# Fitting a nanobody to a bacterial nucleotidyltransferase

How do you cover a greasy surface without stranding the polar groups around it? That is the problem at this site on a bacterial nucleotidyltransferase, where helices and a loop mix hydrophobic side chains with amides and charges.

Here is the target: MRRETERLQDIWEAISAIERYANQGRQAFDEQELIQVWIVHHLQIIGEAANSLSNELRNQYSQVPWPQIIAFRNILVHEYFRISLNLVWAIVENNLPPLKVTVERMLQELEQE

And here is our starting nanobody: DVQLVESGGGLVQPGGSLRLSCAASGFTSSIKIMGWFRQAPGKEREFIGGIDLISNKPYYAVSVKGRFTISRDNSKNTLYLQMNSLRPEDTAVYYCAAGKAYIWGPNPDMDYWGQGTLVTVSS

Modelled complex:
């Protein structure tokens, strides 16, 4: 299995892990620290995996905002207590769905090489 | 020139259905996505869902998954939003948008926006 395929699978799995609890809705996210920690942990995994992808691969899928994804991971690691729950939820609700669609396509295209 | 024109808004009772259309013209190859957003009075604009123009695969915000369907008619360059099981909290101005890349962050910043169409869900 190619190293980039493994990193894309890491992203896909992390998104799926987030979805399991995000599907319980915003109120559950606001009220349950375990859900909050779970989601933040997997967002860090996504950013780390994205950072490990080659520039060539990232440029082929330019509809994905790779620099912003990677930068957000740095904020989560270094400024965790400054991250608002509103921002985390916005990423989960709005930004993960299209990322998942594109990562699935990337995995399919790499398998056909 | 890129133009996006929404239509199909109106008044509907709770539990009802409504289909919005977005007629698009003037797209360049750099435009990779289309999407639907909404803004209720006094609230920030929120993402509903979109479609990747390369793969033709739709995607949805968590809050509307299962109730709304996004589809596209390539022959007419029209994006649709089918809304089912409507609730009063779905009342908003609905916007069609297009862009070069997905959004990352709380503030939607698409490259092109329509003027919006009002949907009111009330008994």
């Amino acid at each position: 299995m190619r190293r980039e395929t493994e990193r894309l699978q890491d992203i896909w799995e992390a998104i799926s892990a987030i979805e399991r609890y995000a599907n319980q809705g915003r109120q559950a996210f606001d009220e349950q620290e375990l859900i909050q920690v779970w989601i933040v942990h997997h967002l860090q995994i996504i950013g780390e995996a994205a950072n490990s992808l080659s520039n060539e691969l990232r440029n082929q899928y330019s509809q994905v905002p790779w620099p912003q994804i990677i930068a957000f991971r740095n904020i989560l690691v270094h400024e965790y207590f400054r991250i608002s729950l509103n921002l985390v939820w916005a990423i989960v609700e709005n930004n993960l769905p299209p990322l998942k669609v594109t990562v699935e396509r990337m995995l399919q295209e790499l398998e056909q090489e | 020139d890129v133009q996006l024109v929404e239509s199909g808004g109106g008044l509907v009772q709770p539990g009802g259905s409504l289909r919005l259309s977005c007629a698009a013209s003037g797209f360049t190859s750099s435009i990779k996505i289309m999407g639907w957003f909404r803004q209720a009075p006094g609230k920030e604009r929120e993402f509903i869902g979109g479609i990747d123009l390369i793969s033709n695969k739709p995607y949805y915000a968590v809050s509307v998954k299962g109730r709304f369907t996004i589809s596209r008619d390539n022959s007419k360059n029209t994006l649709y939003l089918q809304m089912n099981s409507l609730r009063p909290e779905d009342t908003a101005v609905y916007y069609c948008a297009a862009g070069k890349a997905y959004i990352w962050g709380p503030n939607p910043d698409m490259d092109y926006w329509g003027q919006g169409t009002l949907v009111t869900v009330s008994s």

The structures are computed, and every outcome is a prediction drawn from them, with nothing measured. Residues are numbered sequentially along each chain, not by an antibody scheme. Each variant is made from the best design so far, which we call the reference, and compared with it.

## D52G

We begin in the binder's CDR2, where D52 hydrogen-bonds to target Q63. Once glycine takes its place, the nanobody is predicted to bind more loosely.

No reliable pose emerges, though losing the carboxylate is a plausible cause. We keep aspartate.

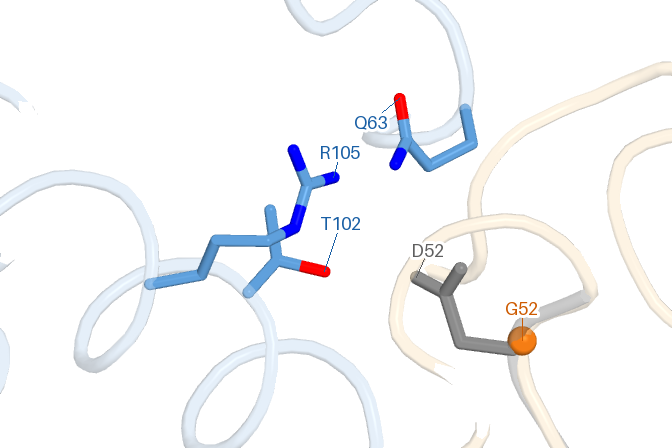
D52G laid onto the reference pose near target Q63, T102 and R105, with old side chains gray, new ones orange and target residues blue in all close-ups. The close-ups each come from a single predicted structure, whose polar contacts are dashed; the text follows the consensus of the predictions, so the two can differ.

## I103A

In CDR3, I103 hydrogen-bonds through its backbone to target N95. If it becomes alanine, the complex is expected to form more readily, making this our reference.

The backbone bond survives. Perhaps the bulk is unnecessary, but the contacts don't explain the gain.

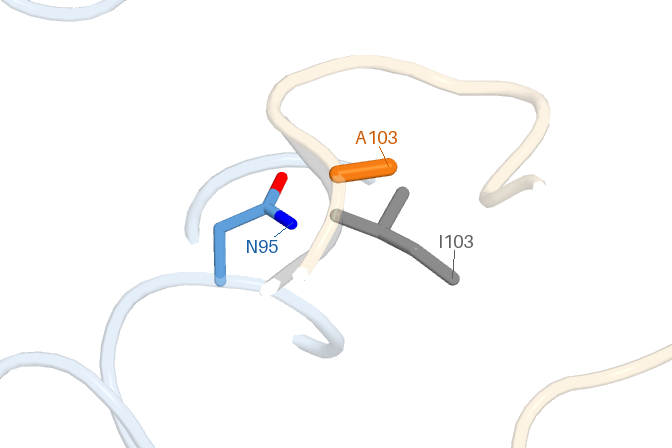
I103A beside target N95.

## G105N

Binder G105 also makes a backbone hydrogen bond to target N95. With asparagine here, predicted binding falls far below the reference.

The variant cannot be placed with confidence. Glycine may allow a close approach or a backbone turn that side chains hinder, and it stays.

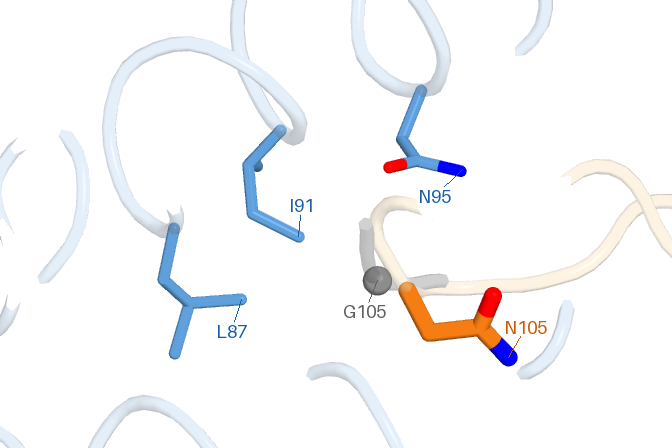
G105N with target L87, I91 and N95.

## I54A

Back in CDR2, I54 rests against target R105. When alanine is introduced, the modelled complex is tighter, and we carry the substitution forward.

A54 still touches R105. Meanwhile, binder D52 gains contact with target V101, and binder W104 with target F72, suggesting that less bulk lets the nanobody settle in.

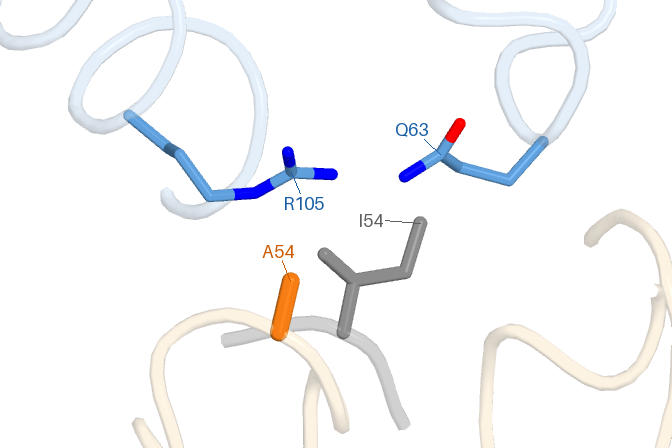
I54A near target Q63 and R105.

## Y102V

In CDR3, Y102 lies against target Q63, V64, P65, P98 and L99, hydrogen-bonds to T102, and pairs backbones with Q63. The valine variant is predicted to roughly preserve affinity, so the reference stands.

V102 trades those contacts for a backbone bond to target N95, while binder G105 loses its own. Binder K100 replaces A101 against target Q63, and binder W104 leaves target L99 but gains a backbone bond to Q68. The loop apparently compensates by rearranging.

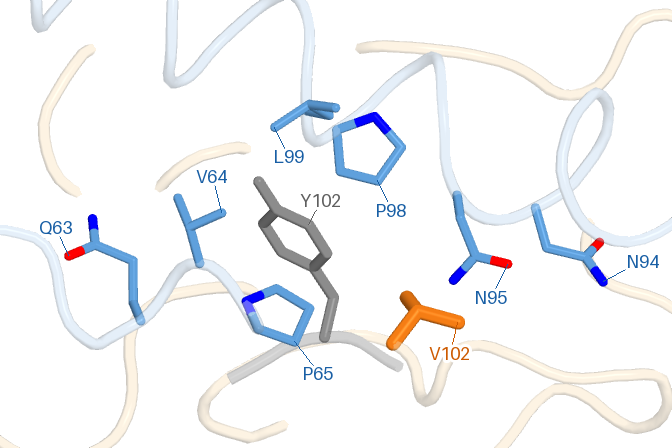
Y102V among target Q63, V64, P65, N95, P98 and L99.

## D52F

In the current reference, D52 touches target V101 and forms a salt bridge with R105. Modelled with phenylalanine here, the nanobody appears to be a far weaker binder, and we set it aside.

The pose changes, bringing F52 against target N86, L87 and A90. A bulky, uncharged ring probably cannot support the original arrangement.

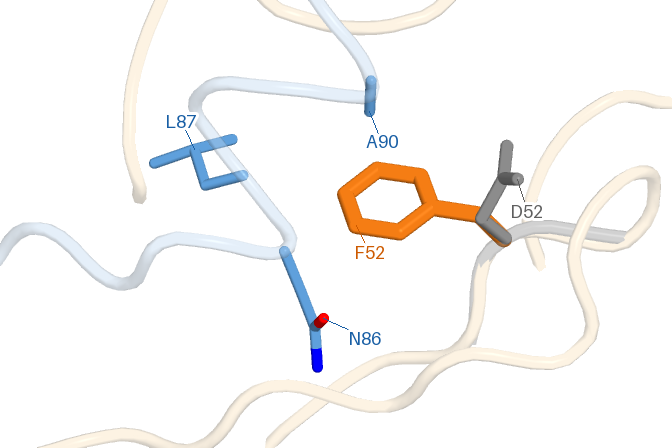
D52F near target N86, L87 and A90, with the old binder laid onto the new pose.

## K57I

K57, in CDR2, only grazes target V101 and Q108. Once it becomes isoleucine, predicted binding is much looser, so lysine stays.

I57 sits against V101, but binder D52, A54 and A61 lose their packing with target V101, R105 and E93, respectively. The branched side chain may push its neighbours out of position.

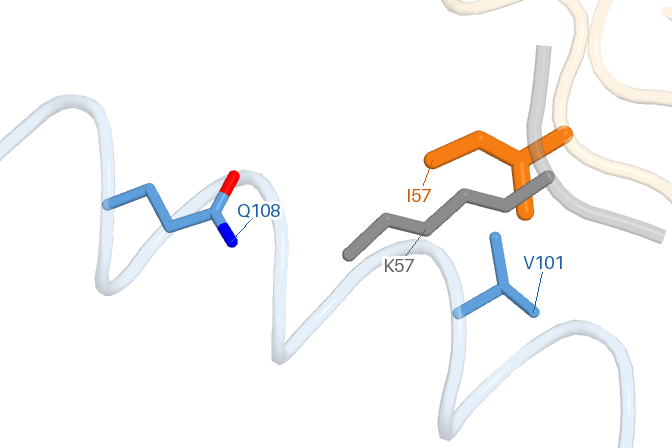
K57I beside target V101 and Q108.

## D52R

Now take binder D52, with its V101 contact and R105 salt bridge, and substitute arginine. The complex is expected to form far less readily, and the reference holds.

There is no dependable pose to inspect, but a long, positive side chain facing target R105 would plausibly turn attraction into repulsion.

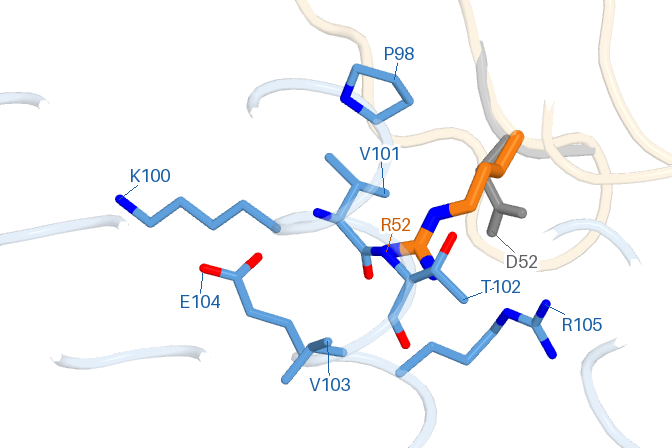
D52R laid onto the reference pose near target V101, T102, E104 and R105.

## A54R

Binder A54 touches target R105. With arginine in its place, the variant underperforms the reference in predicted binding, and we keep alanine.

R54 forms a salt bridge with target E109 but also lies against the like-charged R105. Binder D52 exchanges its V101 contact for a hydrogen bond to target Q63. Bulk and repulsion may outweigh the new bridge.

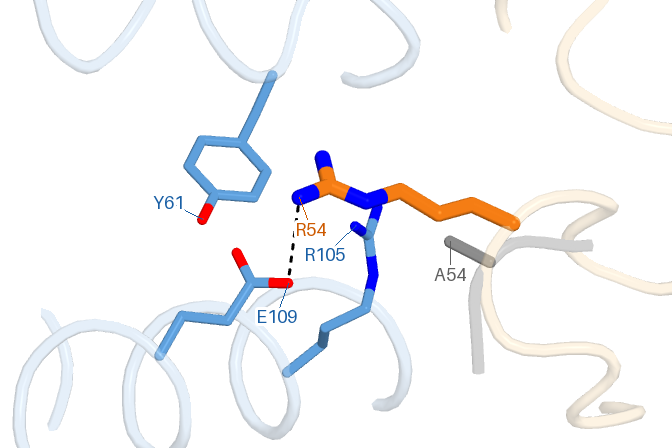
A54R with target Y61, R105 and E109.

## G105K

We return to binder G105 and its backbone bond to target N95. When lysine is introduced, the computed complex is much weaker, so glycine remains.

The pose is unresolved. Asparagine and lysine differ in length and charge yet fare alike, which points to the loss of glycine itself.

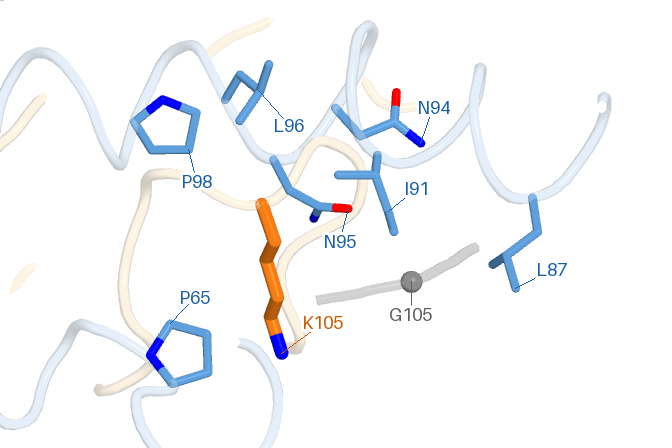
G105K laid onto the reference pose near target L87, I91, N94 and N95.

## Y59F

Y59, in CDR2, covers target P97, P98 and V101. The phenylalanine variant is predicted to lower affinity, so we keep tyrosine.

The ring keeps the same partners, while binder W104 loses target L96. The hydroxyl may influence seating indirectly, but the local contacts don't show how.

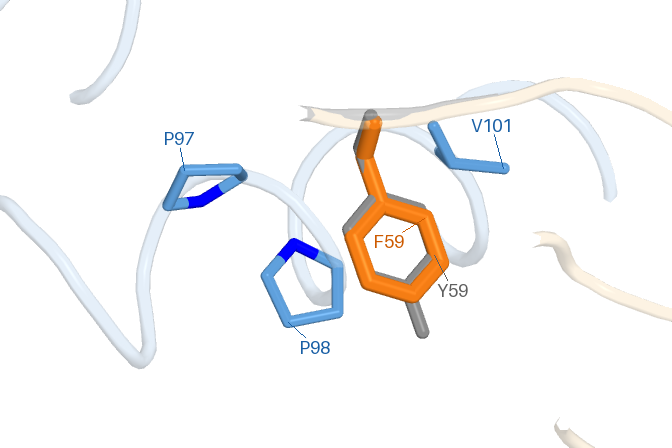
Y59F against target P97, P98 and V101.

## D52E

Consider glutamate in place of binder D52, which meets target V101 and pairs with R105. Modelled in the complex, this variant appears to be a stronger binder and becomes the reference.

E52 keeps both interactions, adds packing against target T102 and R105, and hydrogen-bonds to Q63 and T102. One extra methylene seems to bring the same charge within reach of more partners.

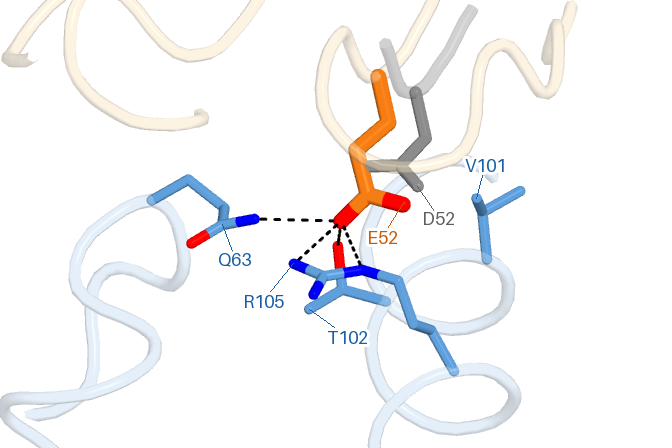
D52E among target Q63, V101, T102 and R105.

## A54Y

Binder A54 still rests on target R105. Once tyrosine replaces it, the nanobody is predicted to bind more loosely, and alanine stays.

Y54 touches R105 without gaining partners. Isoleucine, arginine and tyrosine all trail alanine, which suggests that size matters here.

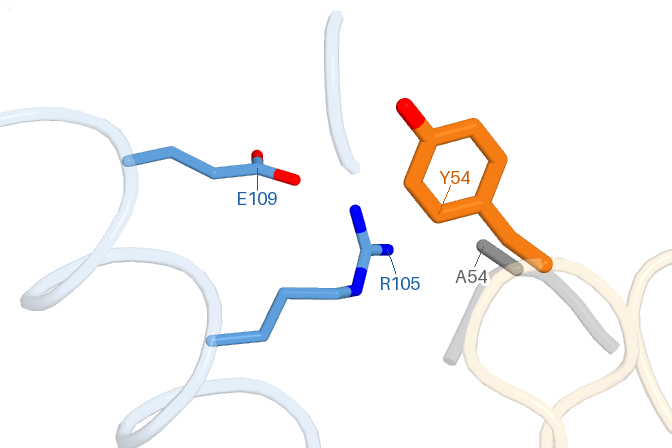
A54Y near target R105 and E109.

## E52T

Binder E52 engages target Q63, V101, T102 and R105. If it becomes threonine, the complex is expected to form far less readily, so we retain glutamate.

The pose is uncertain. Threonine can hydrogen-bond, but it has no charge for the salt bridge and probably too little reach.

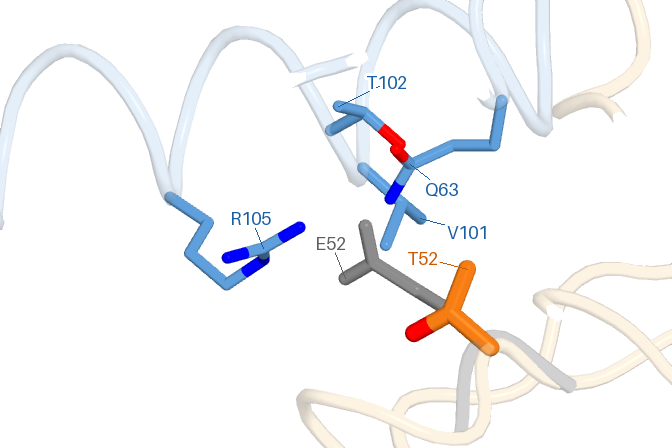
E52T laid onto the reference pose near target Q63, V101, T102 and R105.

## P106I

In CDR3, P106 leans on target L87. With isoleucine here, predicted binding roughly parallels the reference, and we stay with proline.

I106 meets the same leucine, so either nonpolar side chain seems able to supply this contact.

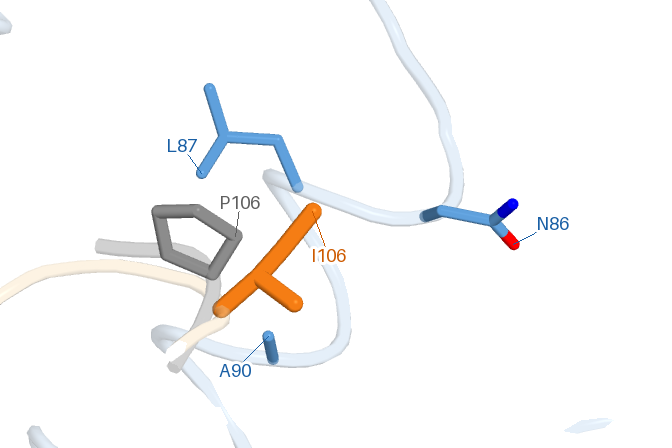
P106I beside target N86, L87 and A90.

## W104N

Binder W104, also in CDR3, nestles among target P65, Q68, I69, F72, I91, N95, L96 and L99. When asparagine is introduced, the modelled complex is far weaker, and tryptophan stays.

We get no trustworthy placement. A small, polar amide presumably cannot fill the largely hydrophobic pocket that the indole occupies.

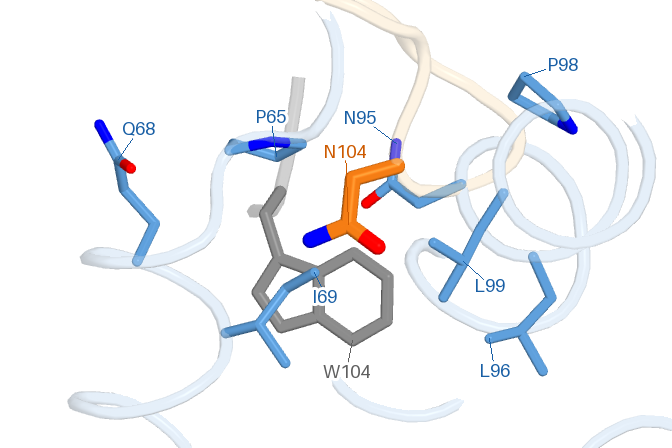
W104N laid onto the reference pose among target P65, Q68, I69, N95, L96 and L99.

## Y102F

Binder Y102 now touches target Q63, V64, P65 and P98, pairs backbones with Q63, and hydrogen-bonds to T102. The phenylalanine variant is predicted to enhance affinity, and we adopt it.

F102 gives up the T102 bond, keeps the other contacts and adds target L99. Without the hydroxyl, the ring may sit more comfortably against this nonpolar patch.

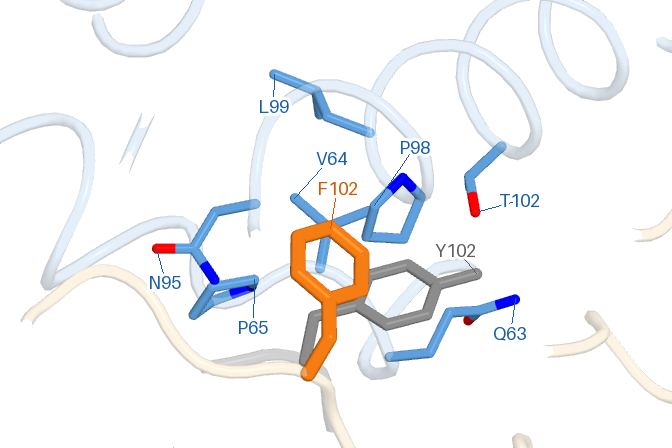
Y102F among target Q63, V64, P65, P98, L99 and T102.

## D52E/I54A/Y102F/I103A

These four substitutions give our best design overall. Its interface is modelled with confidence, and its predicted binding is far better than that of the starting nanobody.

Here is its sequence: DVQLVESGGGLVQPGGSLRLSCAASGFTSSIKIMGWFRQAPGKEREFIGGIELASNKPYYAVSVKGRFTISRDNSKNTLYLQMNSLRPEDTAVYYCAAGKAFAWGPNPDMDYWGQGTLVTVSS

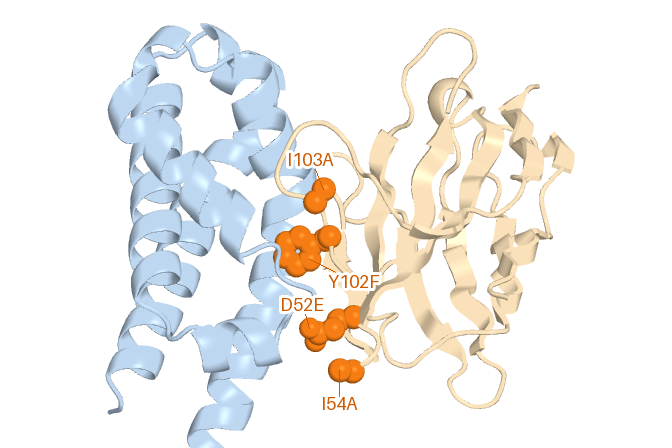
The whole final complex, with the target pale blue, the binder pale orange and the side chains that differ from the start as orange spheres.

So what does this target want? In CDR3, the predictions favor tryptophan at 104 for the hydrophobic pocket and phenylalanine at 102 beside target P65, P98 and L99. They prefer alanine at 103 and glycine at 105, small residues whose backbones bond to target N95. Position 106 accepts proline or isoleucine.

In CDR2, they favor glutamate at 52 to reach target Q63, T102 and R105, alanine at 54, lysine over isoleucine at 57, and tyrosine over phenylalanine at 59. Framework residues F47, A61, V62 and S63 meet target N94 or E93, and K32 in CDR1 meets target Q63, though no variant tests them.

The predictions argue against removing or reversing the charge at binder position 52, adding bulk at 54, putting a small polar residue at 104, or giving 105 a side chain.